Engineer: What surface of the target does this antibody Fv cover?

Analyst: A patch of strands and loops on methionine–tRNA ligase, with both charged and hydrophobic side chains. Every structure and every verdict on binding here is computed rather than measured.

Engineer: The target sequence is: MMDNITFEDFQKMDLRVAEIISCEDVEGADKLYKLTIDVGEVRTIVAGIKQFYKKEALVGKKIVVVANLEPRKIRGIMSHGMLLAASNDSHTSVVLLTLDKDIASGSRIS

The starting design is: VH: EVQLQQSGPELVKPGASVKMSCKASGYTFTYLKMHWVKQKPGQGLEWIGYIDPKNGNTKYNEKFKGKATLTSDKSSSTAYMELSSLTSEDSAVYYCARANSEDYWGQGTLVTVSA VL: DIVMTQSPATLSVTPGDRVSLSCRASQSIEVLVHWYRQKSHESPRLLIKYLKIRHSGIPSRFSGSGSGSDFTLSINSVEPEDVGVYYCQNVESLPYTFGSGTKLEIK

Computed backbone of the complex, before any changes:
Amino acid sequence: MMDNITFEDFQKMDLRVAEIISCEDVEGADKLYKLTIDVGEVRTIVAGIKQFYKKEALVGKKIVVVANLEPRKIRGIMSHGMLLAASNDSHTSVVLLTLDKDIASGSRIS
Amino acid sequence: EVQLQQSGPELVKPGASVKMSCKASGYTFTYLKMHWVKQKPGQGLEWIGYIDPKNGNTKYNEKFKGKATLTSDKSSSTAYMELSSLTSEDSAVYYCARANSEDYWGQGTLVTVSA
Amino acid sequence: DIVMTQSPATLSVTPGDRVSLSCRASQSIEVLVHWYRQKSHESPRLLIKYLKIRHSGIPSRFSGSGSGSDFTLSINSVEPEDVGVYYCQNVESLPYTFGSGTKLEIK
């Protein structure tokens, strides 16, 4: 178990509902997708979920994104945020967090 | 229930200004951008711009810069559009719309510019 | 500005027909296209967002397809309530231009 954080520290994360609107392979990367998402605005993220999800299962899916993560260049693509997923220790199972009822993309998660 | 309630019709003279409103209810006003769209009688749709109610940031179609001014008021959950230096070309129905997620449109505000 | 060209301008059909409405962008907009229907004296209503994602509450007879700059809205069995004007919209880059519309009529 990791140490406690304050509520103020938790509030630093801008967690949002996003909808995946397109999914592309990343050249030379067998584990990565380039995702275009609607998080209240359209942006690109790179995610290591290719081994666990087919593209057609992703388009239209609502997911949870950290919207204020510092942008990173990954395989030549600027990634603006990070999706959240659950995984086991061996990383043989990776499961996306989603919403159990419909809600607008860009809604804040707290 | 999400609703966008727009202000009533306006009959105005050339050269005047008009300010119309779009009151949002049924969702958190600051979460989503508000777009504005023009439709001249019997014609198609023309995108004017949007405002982000969270921070007041705006983007405009270049054709409407200097014509339209978008503002909002968080406390009343209301977006506003002001049209200035009105001409007959400004006679149209103006819609507010919540776009890019769940799409809801206001009922439209008719502006008639007549001498 | 991205020009959205819709065809045909008017489409007259019989209930039950399968129809296709065309929209072409003047440059690639990837999947960033929306489709709306506007019934007489009403506000537009979103049907399909981002090329092929059906908006909540829209019947399954509506579908979107295409790629890059060439887009199609399909209605696999037209119903009388589908009468109206259909617009596509560029949502890739500012300004978010609409097409000129396709009017769908019942014979």

HC and LC mark the binder's heavy and light chains, each numbered sequentially. What does HC N100T, in CDR-H3, do?

Analyst: Predicted affinity is far lower. The asparagine only grazes target D38, and with threonine the model finds no reliable binding arrangement. So faint a contact doesn't explain the drop. The starting sequence remains the working design.

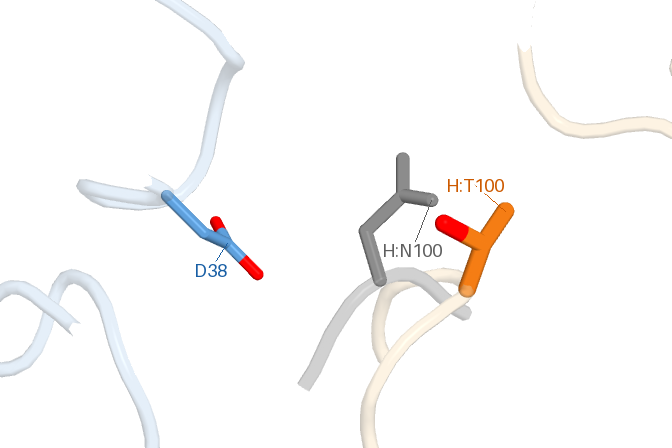
HC N100T is shown near target D38, with the old side chain gray, the new one orange and the target blue. These views use one predicted model apiece and draw its polar contacts as dashes; the text follows the consensus of the predictions, so the two can differ.

Engineer: And LC I53E, in CDR-L2?

Analyst: That design is much less likely to bind, by the model, and is dropped. Isoleucine rests against target I21, V59 and G60, whereas glutamate yields no dependable complex. A charge is probably costly to bury on this nonpolar patch.

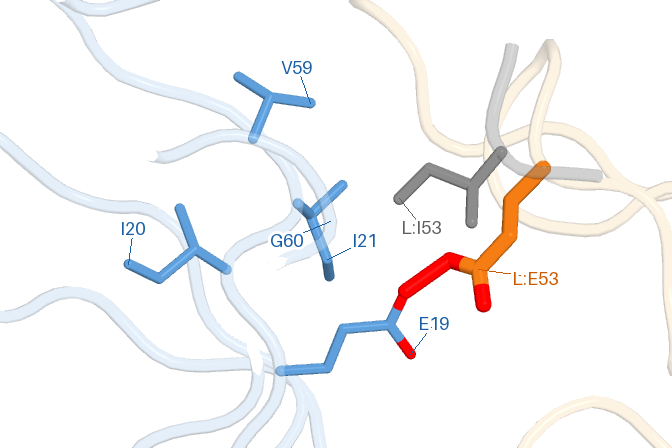
LC I53E is shown with target E19, I20, I21, V59 and G60.

Engineer: What about HC Y31D, in CDR-H1, together with HC N100T?

Analyst: The pair makes a better predicted binder and becomes the working design. HC Y31 lies against target S107 and R108; aspartate instead forms a salt bridge with target R16 and a hydrogen bond to the R108 backbone. HC T100 now hydrogen-bonds to the backbone of target G40. Since N100T fares badly alone, the aspartate appears to make the difference, perhaps by anchoring an arrangement that threonine can use.

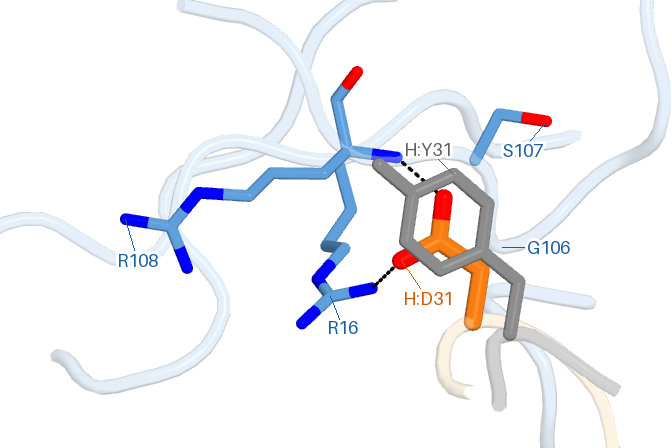
HC Y31D is shown with target R16, G106, S107 and R108.

Engineer: How does HC E102M, in CDR-H3, fare?

Analyst: Predicted affinity is higher, so methionine is kept. Neither side chain holds a steady contact, which leaves the gain unexplained. In the starting design the glutamate sits near target D102, so relief of charge repulsion is one possibility.

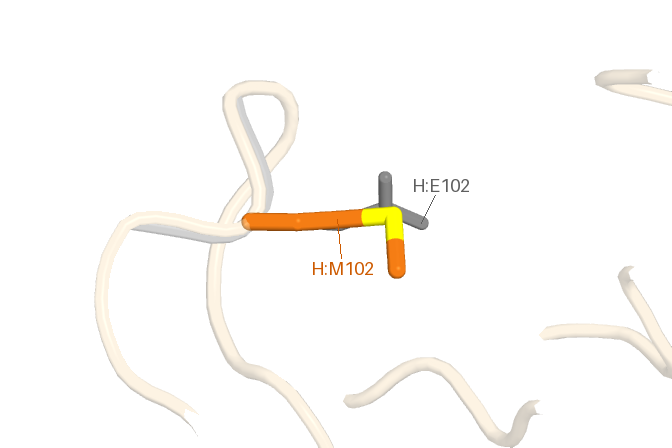
HC E102M is shown with no target residue close enough to draw.

Engineer: What happens with LC K52Q, in CDR-L2?

Analyst: Predicted affinity is about the same, and lysine stays. Glutamine settles against target V59, which lysine only brushes, but the closer fit brings no clear benefit.

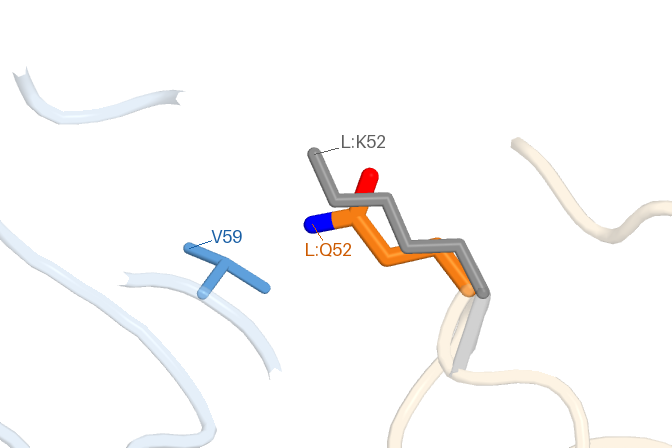
LC K52Q is shown beside target V59.

Engineer: And LC E30D, in CDR-L1?

Analyst: It is about as likely to bind, by the model, and isn't adopted. Neither residue engages the target steadily, and the charge is conserved.

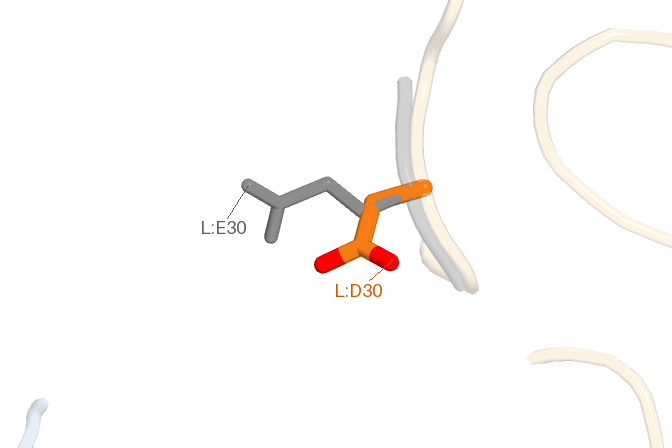
LC E30D is shown without target residues, as none is near enough.

Engineer: What of HC D31Y with HC K33Y, both in CDR-H1?

Analyst: This is a far poorer predicted binder, so neither is kept. It gives up the aspartate that pairs with target R16 and a lysine that skims target G40 and E41, and no convincing complex emerges. Losing the salt bridge is a plausible cause, though either mutation could contribute.

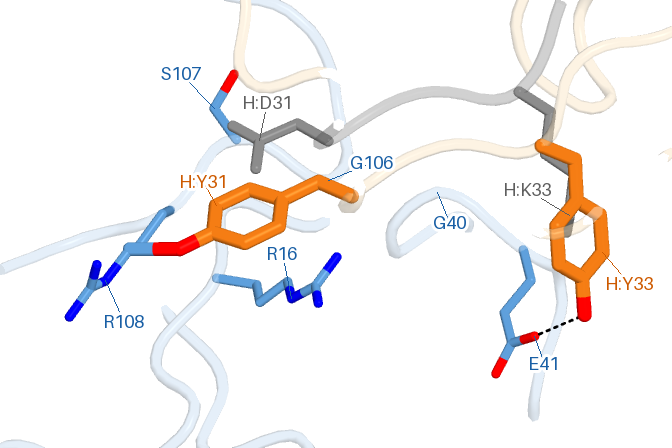
HC D31Y and K33Y are shown with target R16, G40, E41, S107 and R108.

Engineer: What does HC D31K do?

Analyst: Predicted affinity falls sharply, and aspartate stays. The model can no longer place the antibody with confidence. Lysine would put a positive charge beside target R16 and R108, probably turning attraction into repulsion.

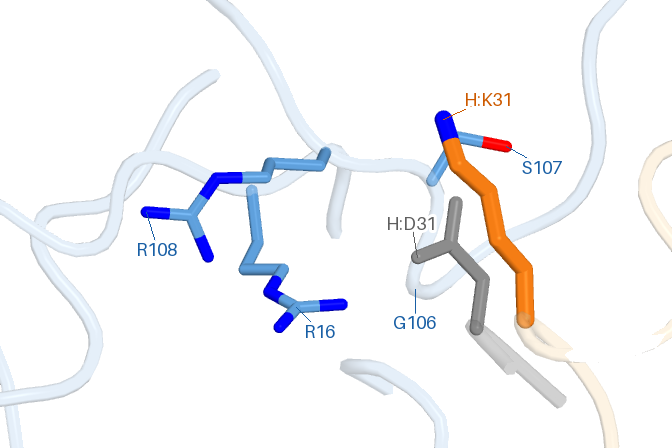
HC D31K is shown with target R16, G106, S107 and R108.

Engineer: And HC K33W?

Analyst: By the model, binding is far less likely, so lysine remains. Tryptophan presses on target E41, where lysine makes only glancing contact, but neighbouring HC L32 loses its packing on target A104. The bulky ring may shift the loop.

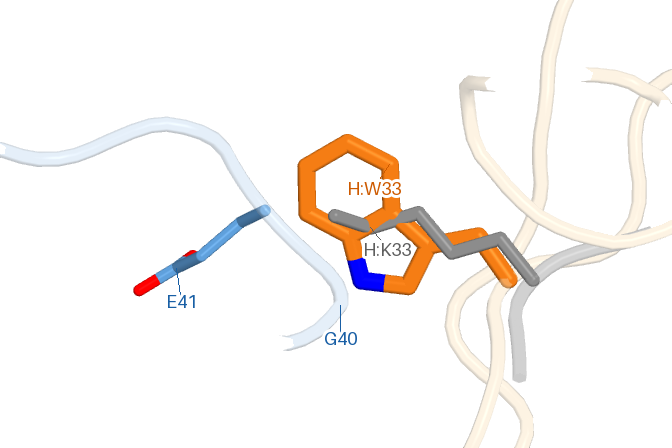
HC K33W is shown beside target G40 and E41.

Engineer: How about HC T100I with LC V31I, I53V and S56G?

Analyst: Predicted affinity is much lower, and the working design stands. HC I100 loses the hydrogen bond to target G40, and LC G56, in CDR-L2, loses one to target D102; both mutations remove a hydroxyl. The shorter LC V53 lets go of target I21, V59 and G60, and HC L32 leaves target A104. LC I31, in CDR-L1, gains packing on target I21, and HC K33 gains a salt bridge to target E41, but these apparently don't compensate. No single mutation can be blamed.

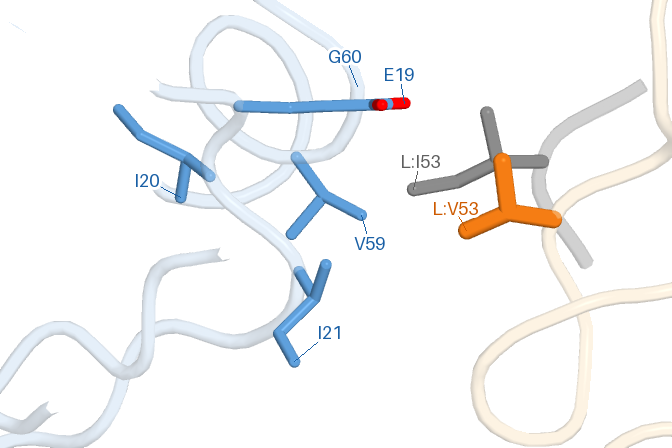
LC I53V is shown with target E19, I20, I21, V59 and G60.

Engineer: How about HC K54R with LC L32F, L51M and K52Q?

Analyst: That design is more likely to bind, by the model, and all four carry forward. In CDR-H2, HC K54 sits near the like charge of target R16, while arginine has no steady contact. In CDR-L1, LC F32 covers target V42 as leucine does, but with a larger nonpolar face, and LC Y50 comes off V42. LC Q52 again meets target V59, while LC position 51 has no lasting contact either way. Reduced repulsion or better packing could help, but the credit can't be divided.

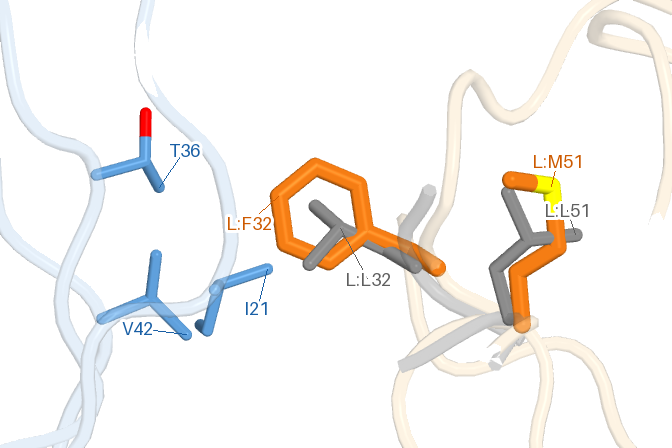
LC L32F and L51M are shown with target I21, T36 and V42.

Engineer: What comes of HC K33R, R98V and T100H with LC K49H?

Analyst: A poorer predicted binder, which is set aside. HC H100 trades the hydrogen bond to target G40 for packing on V42. LC K49, a framework residue, forms a salt bridge with target E19; histidine avoids the like-charge encounter with target K62 but offers E19 only a hydrogen bond and packing. HC V98, in CDR-H3, loses a faint touch on target A104. HC R33 gains a salt bridge to target E41, and LC I53 reaches target E19. The lost polar contacts may outweigh these gains, though none is isolated.

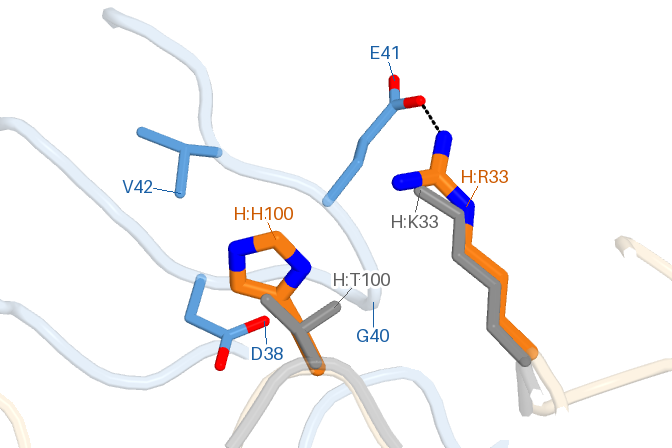
HC T100H and K33R are shown with target D38, G40, E41 and V42.

Engineer: And LC S56Y?

Analyst: Predicted affinity hardly moves, so serine stays. Tyrosine keeps the packing on target D102 but loses the hydrogen bond, suggesting that the bond is dispensable or that the ring makes up for it.

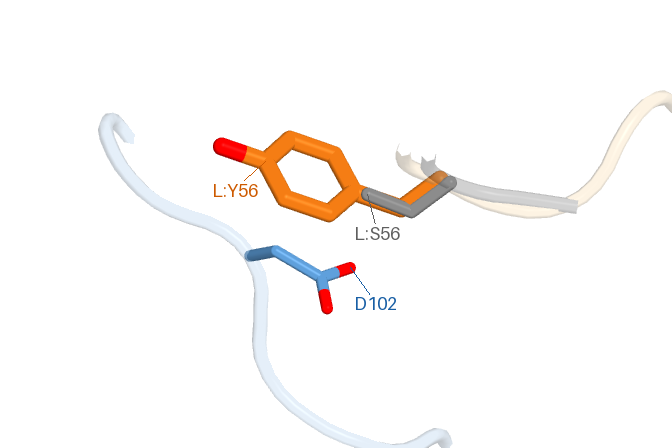
LC S56Y is shown beside target D102.

Engineer: What about HC D31Q and R54D with LC F32L and Y50F?

Analyst: The design is a much poorer predicted binder and is discarded. Neutral HC Q31 keeps the bond to the target R108 backbone and rests on S107, but lacks the R16 salt bridge. LC F50, in CDR-L2, lies against target I21, D38 and V42, yet has no hydroxyl to bond with D38. LC L32 scarcely reaches target V42, HC D54 finds no steady partner, and LC I53 adds contact with target E19. The two missing polar links are likely causes, but the effects are entangled.

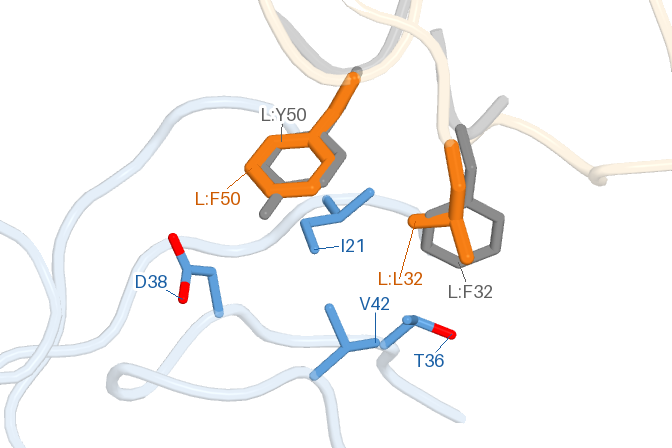
LC Y50F and F32L are shown with target I21, T36, D38 and V42.

Engineer: What does HC R54K do?

Analyst: It gives a comparable predicted binder, and arginine stays. Lysine again approaches target R16 with no evident penalty, so relief of that repulsion probably doesn't explain the earlier four-mutation gain.

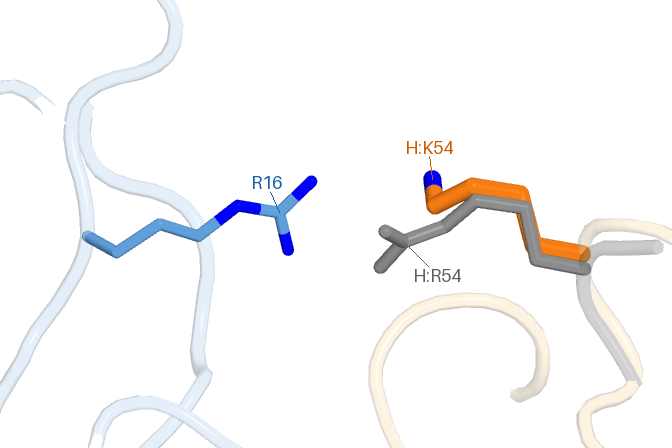
HC R54K is shown near target R16.

Engineer: Which design is best overall?

Analyst: The one carrying HC Y31D, K54R, N100T and E102M with LC L32F, L51M and K52Q. It is a far better predicted binder than the start, with a confidently modelled interface.

Its sequence is: VH: EVQLQQSGPELVKPGASVKMSCKASGYTFTDLKMHWVKQKPGQGLEWIGYIDPRNGNTKYNEKFKGKATLTSDKSSSTAYMELSSLTSEDSAVYYCARATSMDYWGQGTLVTVSA VL: DIVMTQSPATLSVTPGDRVSLSCRASQSIEVFVHWYRQKSHESPRLLIKYMQIRHSGIPSRFSGSGSGSDFTLSINSVEPEDVGVYYCQNVESLPYTFGSGTKLEIK

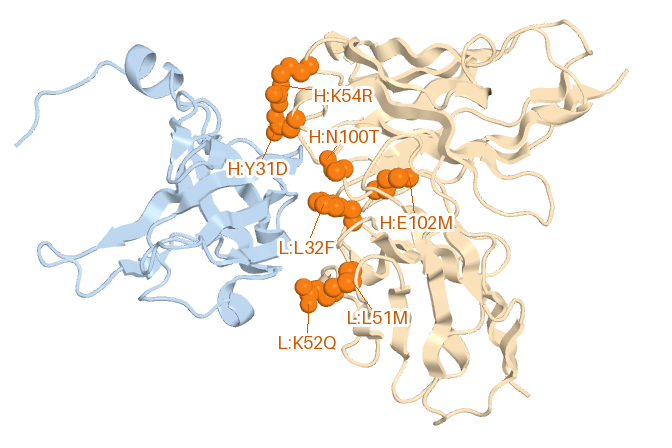
The final complex is shown with the target pale blue, the binder pale orange and the side chains that differ from the start as orange spheres.

Engineer: So what does this target want from a binder?

Analyst: Most clearly, the predictions favor aspartate at HC 31, facing target R16 and the R108 backbone. Alongside it, they favor threonine at HC 100, bonding to target G40, and an undisturbed HC L32 on target A104 and G106. Methionine is preferred to glutamate at HC 102, for reasons the contacts don't settle.

On the light chain, they favor a hydrophobic LC I53 over target V59 and G60. Less certainly, because the evidence comes from combined mutations, they favor LC Y50 with its hydroxyl on target D38, a positive LC K49 opposite target E19, and a nonpolar LC F32 on target V42. HC 54 and LC 30, 52 and 56 each tolerate the single swap tried.

The predictions argue against a positive charge at HC 31, a negative one at LC 53, a large aromatic at HC 33, and HC T100 without HC D31.